The binder covered an exposed strand edge, and the side chains around it, on a DUF5050 domain-containing protein from Streptococcus. All structures and effects on binding described here were calculated, not measured.

Target sequence: MNNQSENYLAVLNIKDRSFKKIKYVDKTSEIVTIIVNYADKDYIIFEEFDQVNRKSIYFIFNLREGDYKIIHSVLNVNPIHYTQIARQGNKLYMNMFYKSDIYRTYSFDLLSGNMKVIEKENSSHPIYFNGNVYFNR

Starting binder: GIRPIPDDELEDVLRDVFGDDDDELDADSFRAFLSDDDDVRIVLAYRDDDSDAPIRRLIPRLAELAR

Computed backbone of the complex, before any changes:
């Protein structure tokens, strides 16, 4: 008996017309919308959004190692929400839904896998400039 | 060179390729990004029974848009 769906991420390189197809297993049990929130040459951040149960699970996929893990999960998700992510070096700065209509800004350390809150107020649109992270309050 | 593909044009192509073939693609998530080395990469999430045919049809369409 299988309670999980299987999905694919496809990373297409348009210049050389190649692709890599990556299989993963859904962690939600309901109708799932997959949202690709961030991608670069090393990592993909994607979200499984369960609109029926108003729940989201965020994943990081490591393209080099070919594995993934959960980095954030949220209940009572606003059906219209956003996620904004910017990278500097070995850190991701992520503005993600926390609950109700509240967003928080997190830093995620790509080496250690640790995540911490760096702004608790309703913050949005982290901007990375000259080694600083700026927020729209 | 390669130009960025606007999100709405990318969405239209995805809908043409996957929707027109009666695929049960439940991919409403995709993201195009530019890499530091001039590679345009597009990440798609979709449900499919191991077929590569939609992706192989998609790549030339996207290359045309990026030209």

The binder's second strand paired with the backbone of target Tyr8, Ala10, Leu12 and Ile14. Its first strand lay over target residues 34 to 40, and its second helix covered target Leu12 and Phe19. Each step altered the parent, meaning the best design up to that point.

## Step 1: positions 41 and 42

Changing arginine 41 and isoleucine 42 to glutamine was predicted to weaken binding. Binder Arg41 had rested against target Val11 and Lys41, and binder Ile42 against target Ile14. The variant could not be placed reliably, but polar glutamine may have been a poor partner for Ile14.

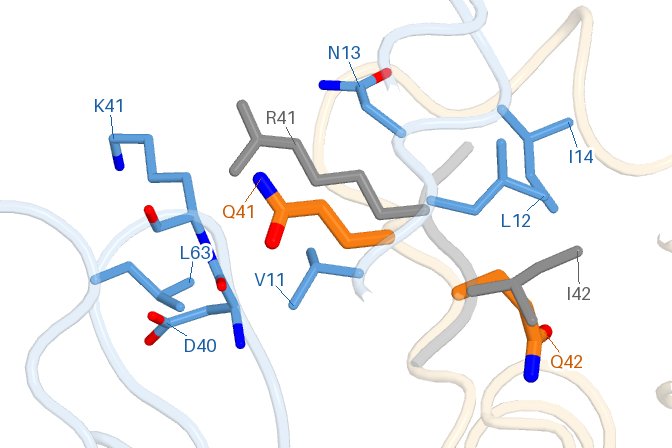
Glutamines 41 and 42 near target Val11, Ile14 and Lys41, with old side chains gray, new ones orange and target residues blue. Each close-up shows one of several predicted models, with close polar atoms joined by dashes; only those that persist from model to model count as bonds in the text.

## Step 2: positions 13, 31 and 42

With valine 13 to alanine, arginine 31 to phenylalanine and isoleucine 42 to valine, the design ranked higher and became the parent. Binder Phe31 kept arginine's contacts with target Val36, Asn37 and Tyr38 and added Ala39 and Tyr134. Binder Val42 retained its backbone bond to target Leu12, while its packing shifted from Ile14 to Leu12. Binder position 13 stayed off the interface. An aromatic ring plausibly suited the largely nonpolar patch, though its contribution was not isolated.

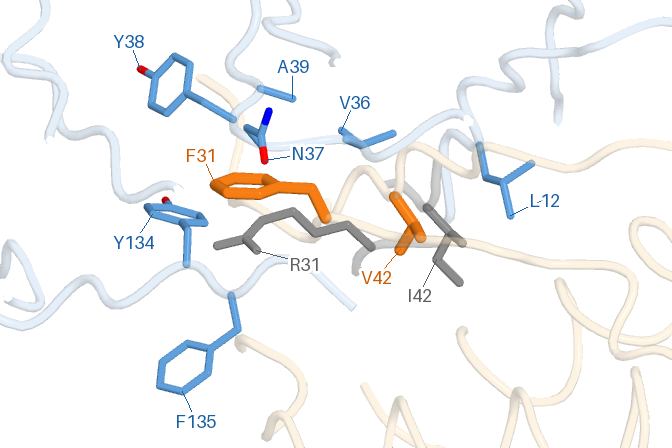
Arginine 31 to phenylalanine and isoleucine 42 to valine, with target Leu12, Val36 to Ala39 and Tyr134.

## Step 3: positions 34, 43 and 44

Leucine 34 to valine, valine 43 to leucine and leucine 44 to tyrosine made a much poorer predicted binder, with no dependable placement. Binder Val43 had sat among target Val36, Ala39 and Ile44, and binder Leu44 against target Leu12, so larger side chains may have crowded the paired strands. Binder Leu34 had no lasting contact.

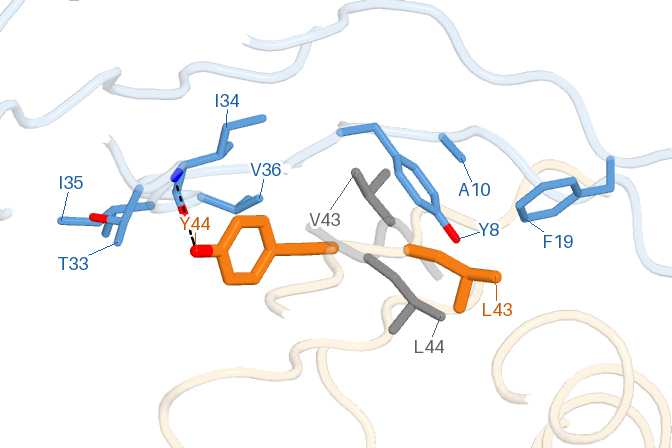
Valine 43 to leucine and leucine 44 to tyrosine, near target Ala10, Phe19 and Val36.

## Step 4: positions 30, 34 and 52

Phenylalanine 30 to arginine, leucine 34 to tyrosine and aspartate 52 to phenylalanine ranked lower. The new geometry was uncertain, but phenylalanine could not keep binder Asp52's salt bridge to target Lys21. The other positions had offered little or no contact.

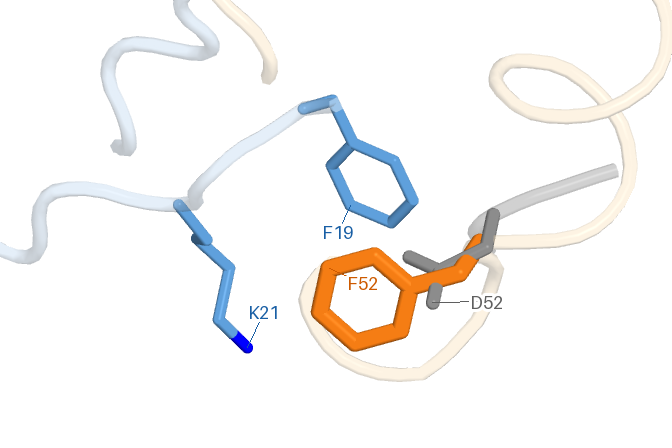
Aspartate 52 to phenylalanine, beside target Phe19 and Lys21.

## Step 5: positions 42 and 62

Valine 42 to leucine with leucine 62 to methionine was expected to hurt, and left the binder's placement unresolved. The old residues had touched target Leu12 and Ile14, respectively. Leucine lacks the strand-favoring beta branch of valine and isoleucine, a possible cost at binder position 42.

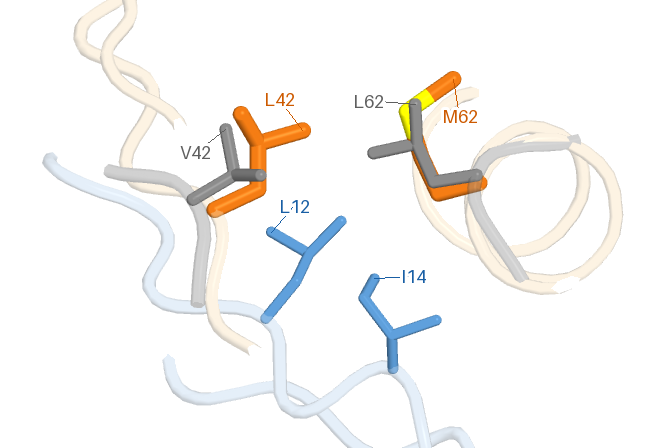
Valine 42 to leucine and leucine 62 to methionine, by target Leu12 and Ile14.

## Step 6: positions 7 and 66

Aspartate 7 to asparagine and alanine 66 to glutamine left the ranking about level, so the parent stayed. Neither position had held a steady contact, and binder Asn7's new one with target Val133 apparently added little.

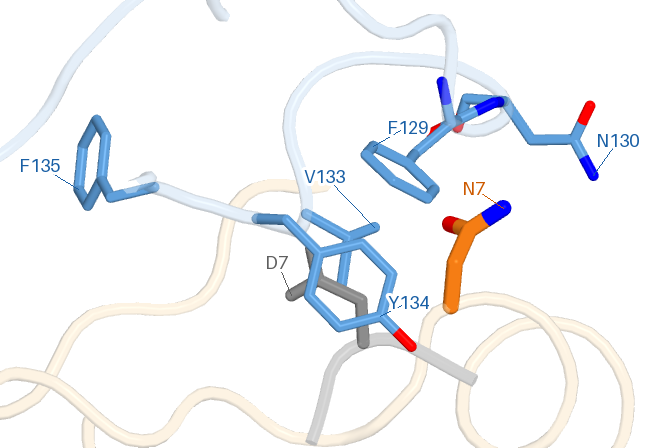
Aspartate 7 to asparagine, near target Val133 and Tyr134.

## Step 7: position 39

Aspartate 39 to arginine was predicted to bind worse, with no trustworthy bound structure. Binder Asp39 had touched target Asn13 and Lys15 and hydrogen-bonded to the Lys15 backbone. Although it lay near the like-charged target Asp16, losing that bond and placing positive charge beside lysine probably mattered more.

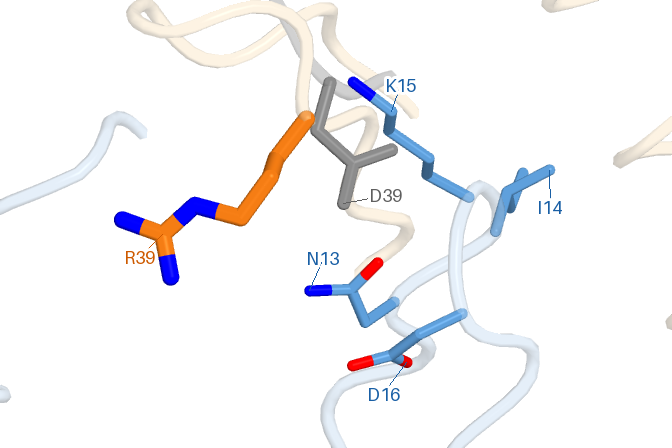
Aspartate 39 to arginine, with target Asn13, Lys15 and Asp16.

## Step 8: positions 11 and 28

Glutamate 11 to lysine and aspartate 28 to alanine made little predicted difference and were dropped. Binder position 11 remained off the interface, and Ala28 lost only faint contacts with target Ile34 and Arg137. Binder Asp39 gained a hydrogen bond to target Asn13.

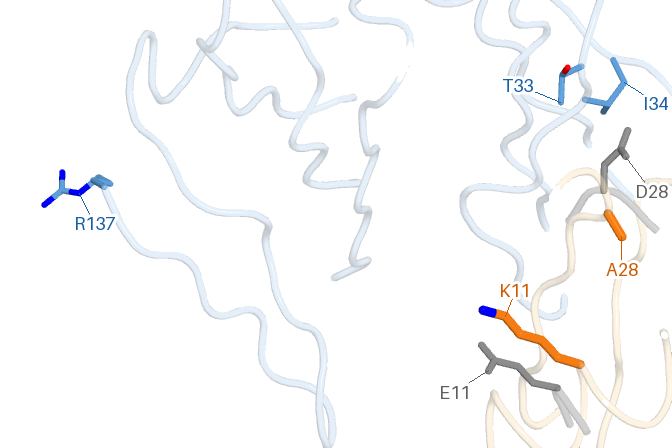
Aspartate 28 to alanine and glutamate 11 to lysine, with target Thr33, Ile34 and Arg137.

## Step 9: positions 46 and 58

Tyrosine 46 to proline with leucine 58 to isoleucine ranked far lower and gave no reliable complex. Binder Tyr46 had both paired with and leaned on target Tyr8. Proline has no backbone NH and distorts strands, making it the likelier cause, though binder Leu58's contact with target Leu12 may also have suffered.

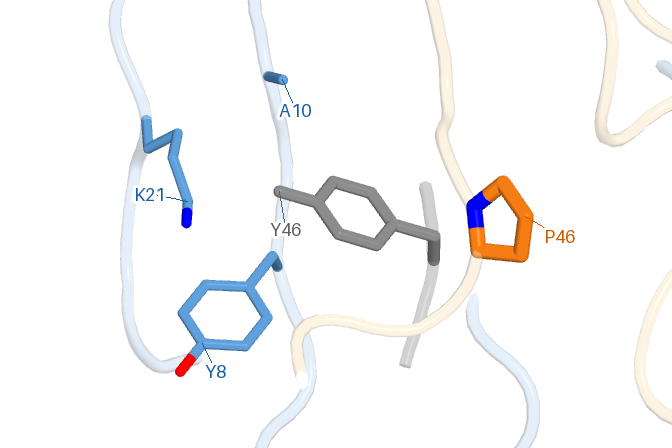
Tyrosine 46 to proline, overlaid on the parent's pose, near target Tyr8, Ala10 and Lys21.

## Step 10: positions 30 and 48

Phenylalanine 30 to tryptophan and aspartate 48 to glycine were predicted to strengthen binding, and both were kept. Binder Asp48 had only grazed the target, whereas Gly48 formed a backbone hydrogen bond with target Glu6, extending the pairing. Binder Asp50's backbone also bonded to target Lys21. Binder Trp30 merely brushed target Val36, so glycine's flexibility seemed the likelier explanation.

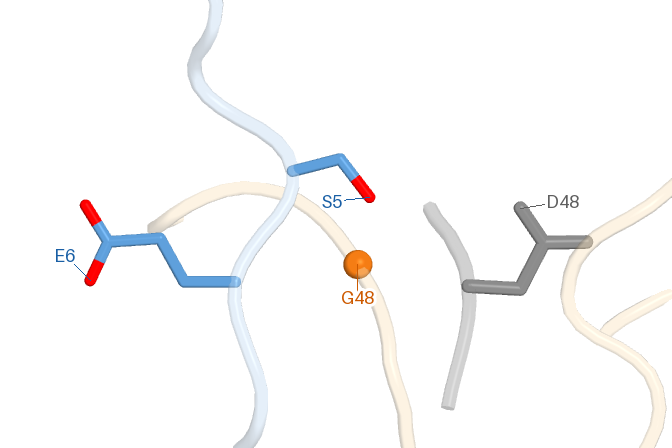
Aspartate 48 to glycine, beside target Ser5 and Glu6.

## Step 11: positions 40 and 62

Valine 40 to isoleucine and leucine 62 to valine ranked about the same and were not retained. Both positions still met target Ile14 with nonpolar side chains, while binder Arg41 lost contact with target Asn13.

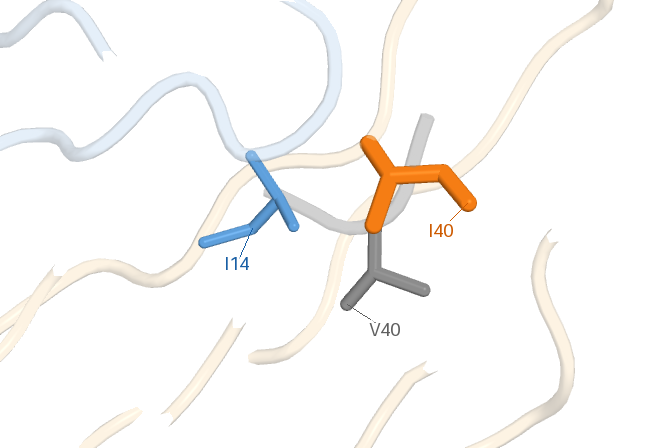
Valine 40 to isoleucine, against target Ile14.

## Step 12: positions 40 and 44

Changing valine 40 and leucine 44 to methionine left predicted binding essentially unchanged, and the parent stood. Backbone pairing held, and binder Met44 reached target Leu12. That gain may have been offset as binder Phe31 lost target Asn37 and Tyr38, and binder Phe33 lost target Asp40.

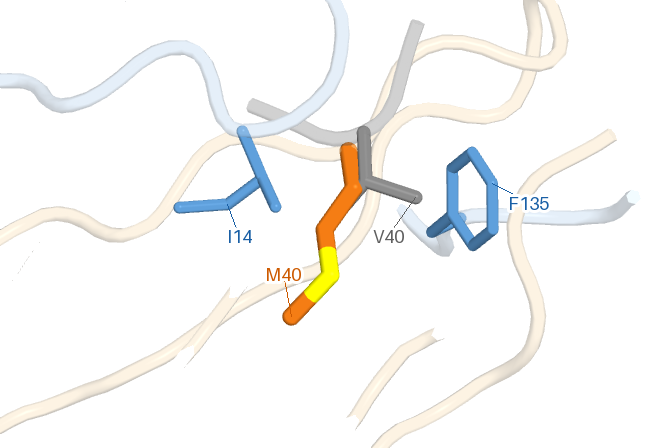
Valine 40 to methionine, with target Ile14 and Phe135.

## Step 13: positions 43, 49 and 55

Valine 43 to methionine, aspartate 49 to glutamate and isoleucine 55 to tyrosine were predicted to weaken binding sharply. No placement was convincing. Binder Val43 had nestled among target Leu9, Val36, Ala39 and Ile44, and binder Ile55 against target Leu12 and Phe19, so either site may have been overfilled. Binder Asp49 had been peripheral.

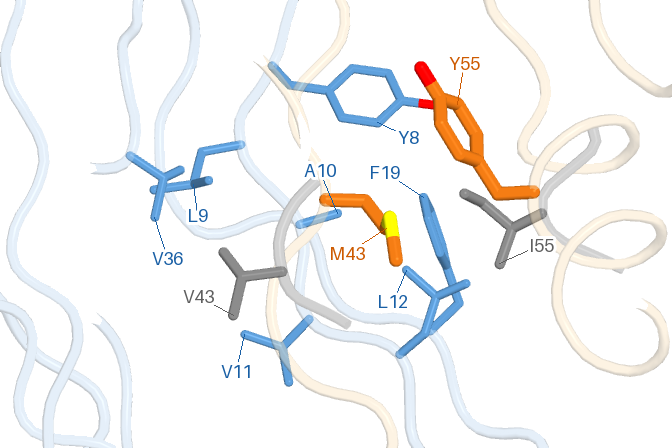
Valine 43 to methionine and isoleucine 55 to tyrosine, near target Leu9, Leu12, Phe19 and Val36.

## Step 14: positions 31, 44 and 50

The variant with phenylalanine 31 to tyrosine, leucine 44 to alanine and aspartate 50 to glutamate ranked much lower. Binder Glu50 lost aspartate's hydrogen bond to target Tyr8 and its bonds to target Lys21, including a salt bridge, suggesting that length mattered as well as charge. Binder Tyr31 lost target Asn37, and binder Ala44 kept its backbone bond to target Ala10 but offered less nonpolar bulk. New hydrogen bonds from binder Arg41 and Arg47 apparently did not compensate.

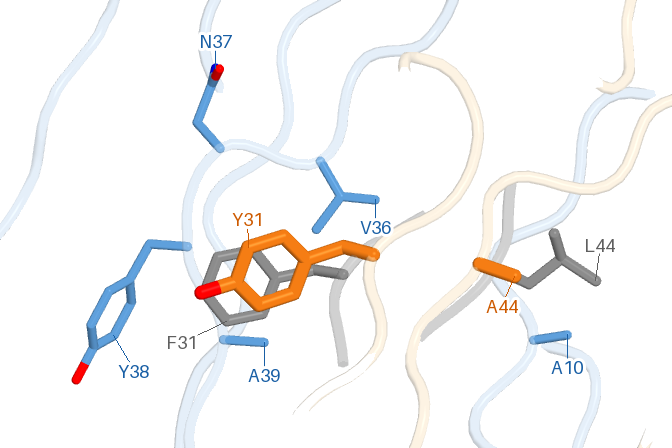
Phenylalanine 31 to tyrosine and leucine 44 to alanine, with target Ala10 and Val36 to Ala39.

## Step 15: positions 37 and 55

Aspartate 37 to arginine and isoleucine 55 to leucine gave a better predicted binder, which became the parent. Binder Leu55 kept target Phe19 and exchanged Leu12 for Ala10 and Lys21, while binder Ile59 reached target Ser18. Binder Arg37 gave up a marginal contact with target Lys15. Helix-friendly leucine may have seated the helix better, although the changes were not separated.

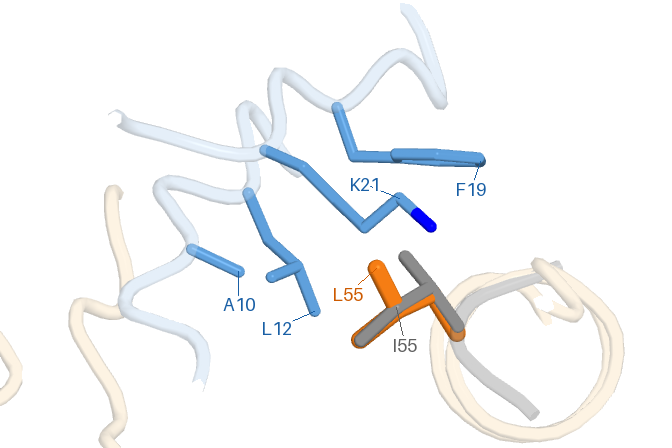
Isoleucine 55 to leucine, among target Ala10, Leu12, Phe19 and Lys21.

## Step 16: position 40

Valine 40 to leucine, alone, ranked higher and was carried forward. Binder Leu40 bonded to and touched target Ile14 as valine had, so its own contacts did not explain the gain. Elsewhere, binder Ser29 replaced Asp28 against target Ile35 and Val36, binder Phe33 reached target Lys41, and binder Asp26 left target Thr33. Since isoleucine and methionine had appeared in neutral variants, shape may have mattered more than size.

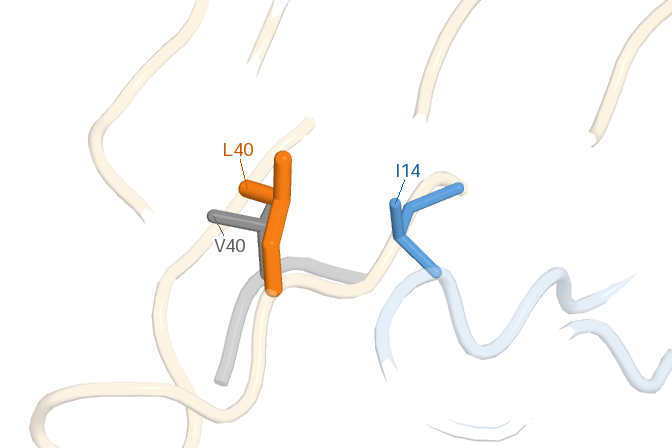
Valine 40 to leucine, against target Ile14.

## Step 17: positions 28, 41 and 66

Aspartate 28 to leucine, arginine 41 to isoleucine and alanine 66 to glutamine were predicted to be roughly neutral and were set aside. Binder Ile41 settled against target Asn13, which arginine had only skimmed, but binder Leu28 lost target Thr33 and position 66 stayed marginal. Other gains and losses, including the loss of binder Asp38's salt bridge to target Lys15, seemed to cancel.

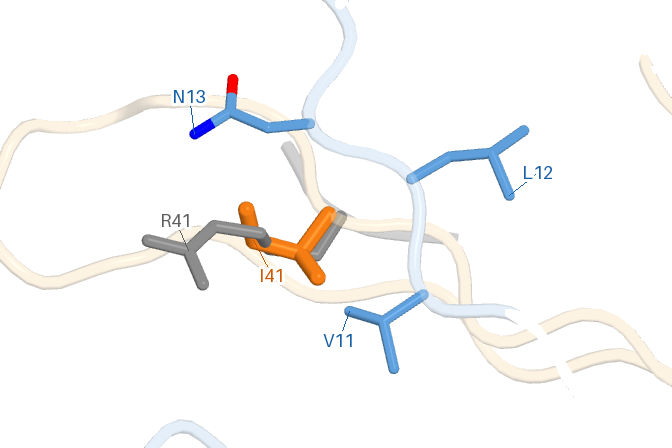
Arginine 41 to isoleucine, beside target Val11, Leu12 and Asn13.

## Step 18: positions 24 and 49

Glutamate 24 to aspartate with aspartate 49 to arginine was expected to hurt. Both binder loop positions had little contact before or after. Binder Asp50 lost its backbone bond to target Lys21, perhaps because the neighboring arginine disturbed the loop.

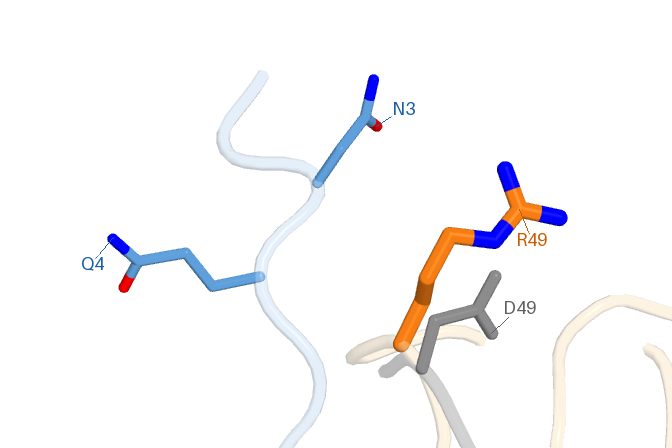
Aspartate 49 to arginine, near target Asn3 and Gln4.

## What the predictions favored

The best design came from step 16 and ranked far above the start, with a confidently predicted interface.

Final binder: GIRPIPDDELEDALRDVFGDDDDELDADSWFAFLSDRDDLRVVLAYRGDDSDAPLRRLIPRLAELAR

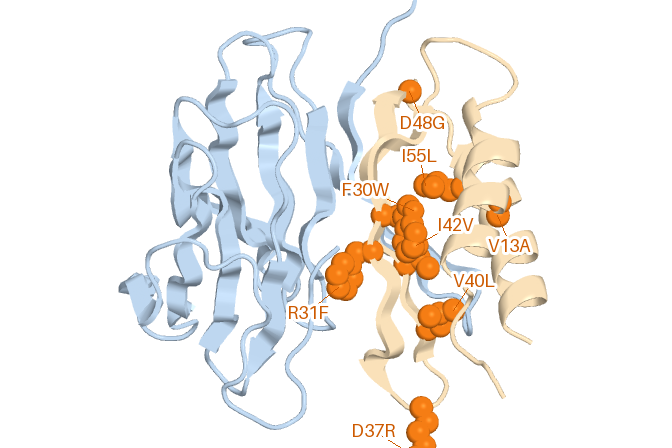
The final complex, target pale blue and binder pale orange, with changed side chains as orange spheres.

The predictions favored an unbroken binder strand, positions 40 to 48, paired along the target from Ile14 to Glu6. They preferred leucine at binder position 40, compact valines at 42 and 43, a sizeable nonpolar residue at 44, tyrosine at 46 and glycine at 48. On either side, binder Phe31 and Phe33 covered target residues 36 to 41, while binder Leu55, Leu58, Ile59 and Leu62 supplied aliphatic packing around target Leu12, Ile14 and Phe19. Aspartates suited the rim, at binder 38 and 39 near target Lys15 and at 50 and 52 near target Lys21.

The predictions disfavored arginine at binder position 39. With less certainty, because the changes came in groups, they also argued against proline in the pairing strand, glutamine or leucine at 42, larger residues at 43, tyrosine at 44 or 55, and replacing the aspartates that faced target Lys21.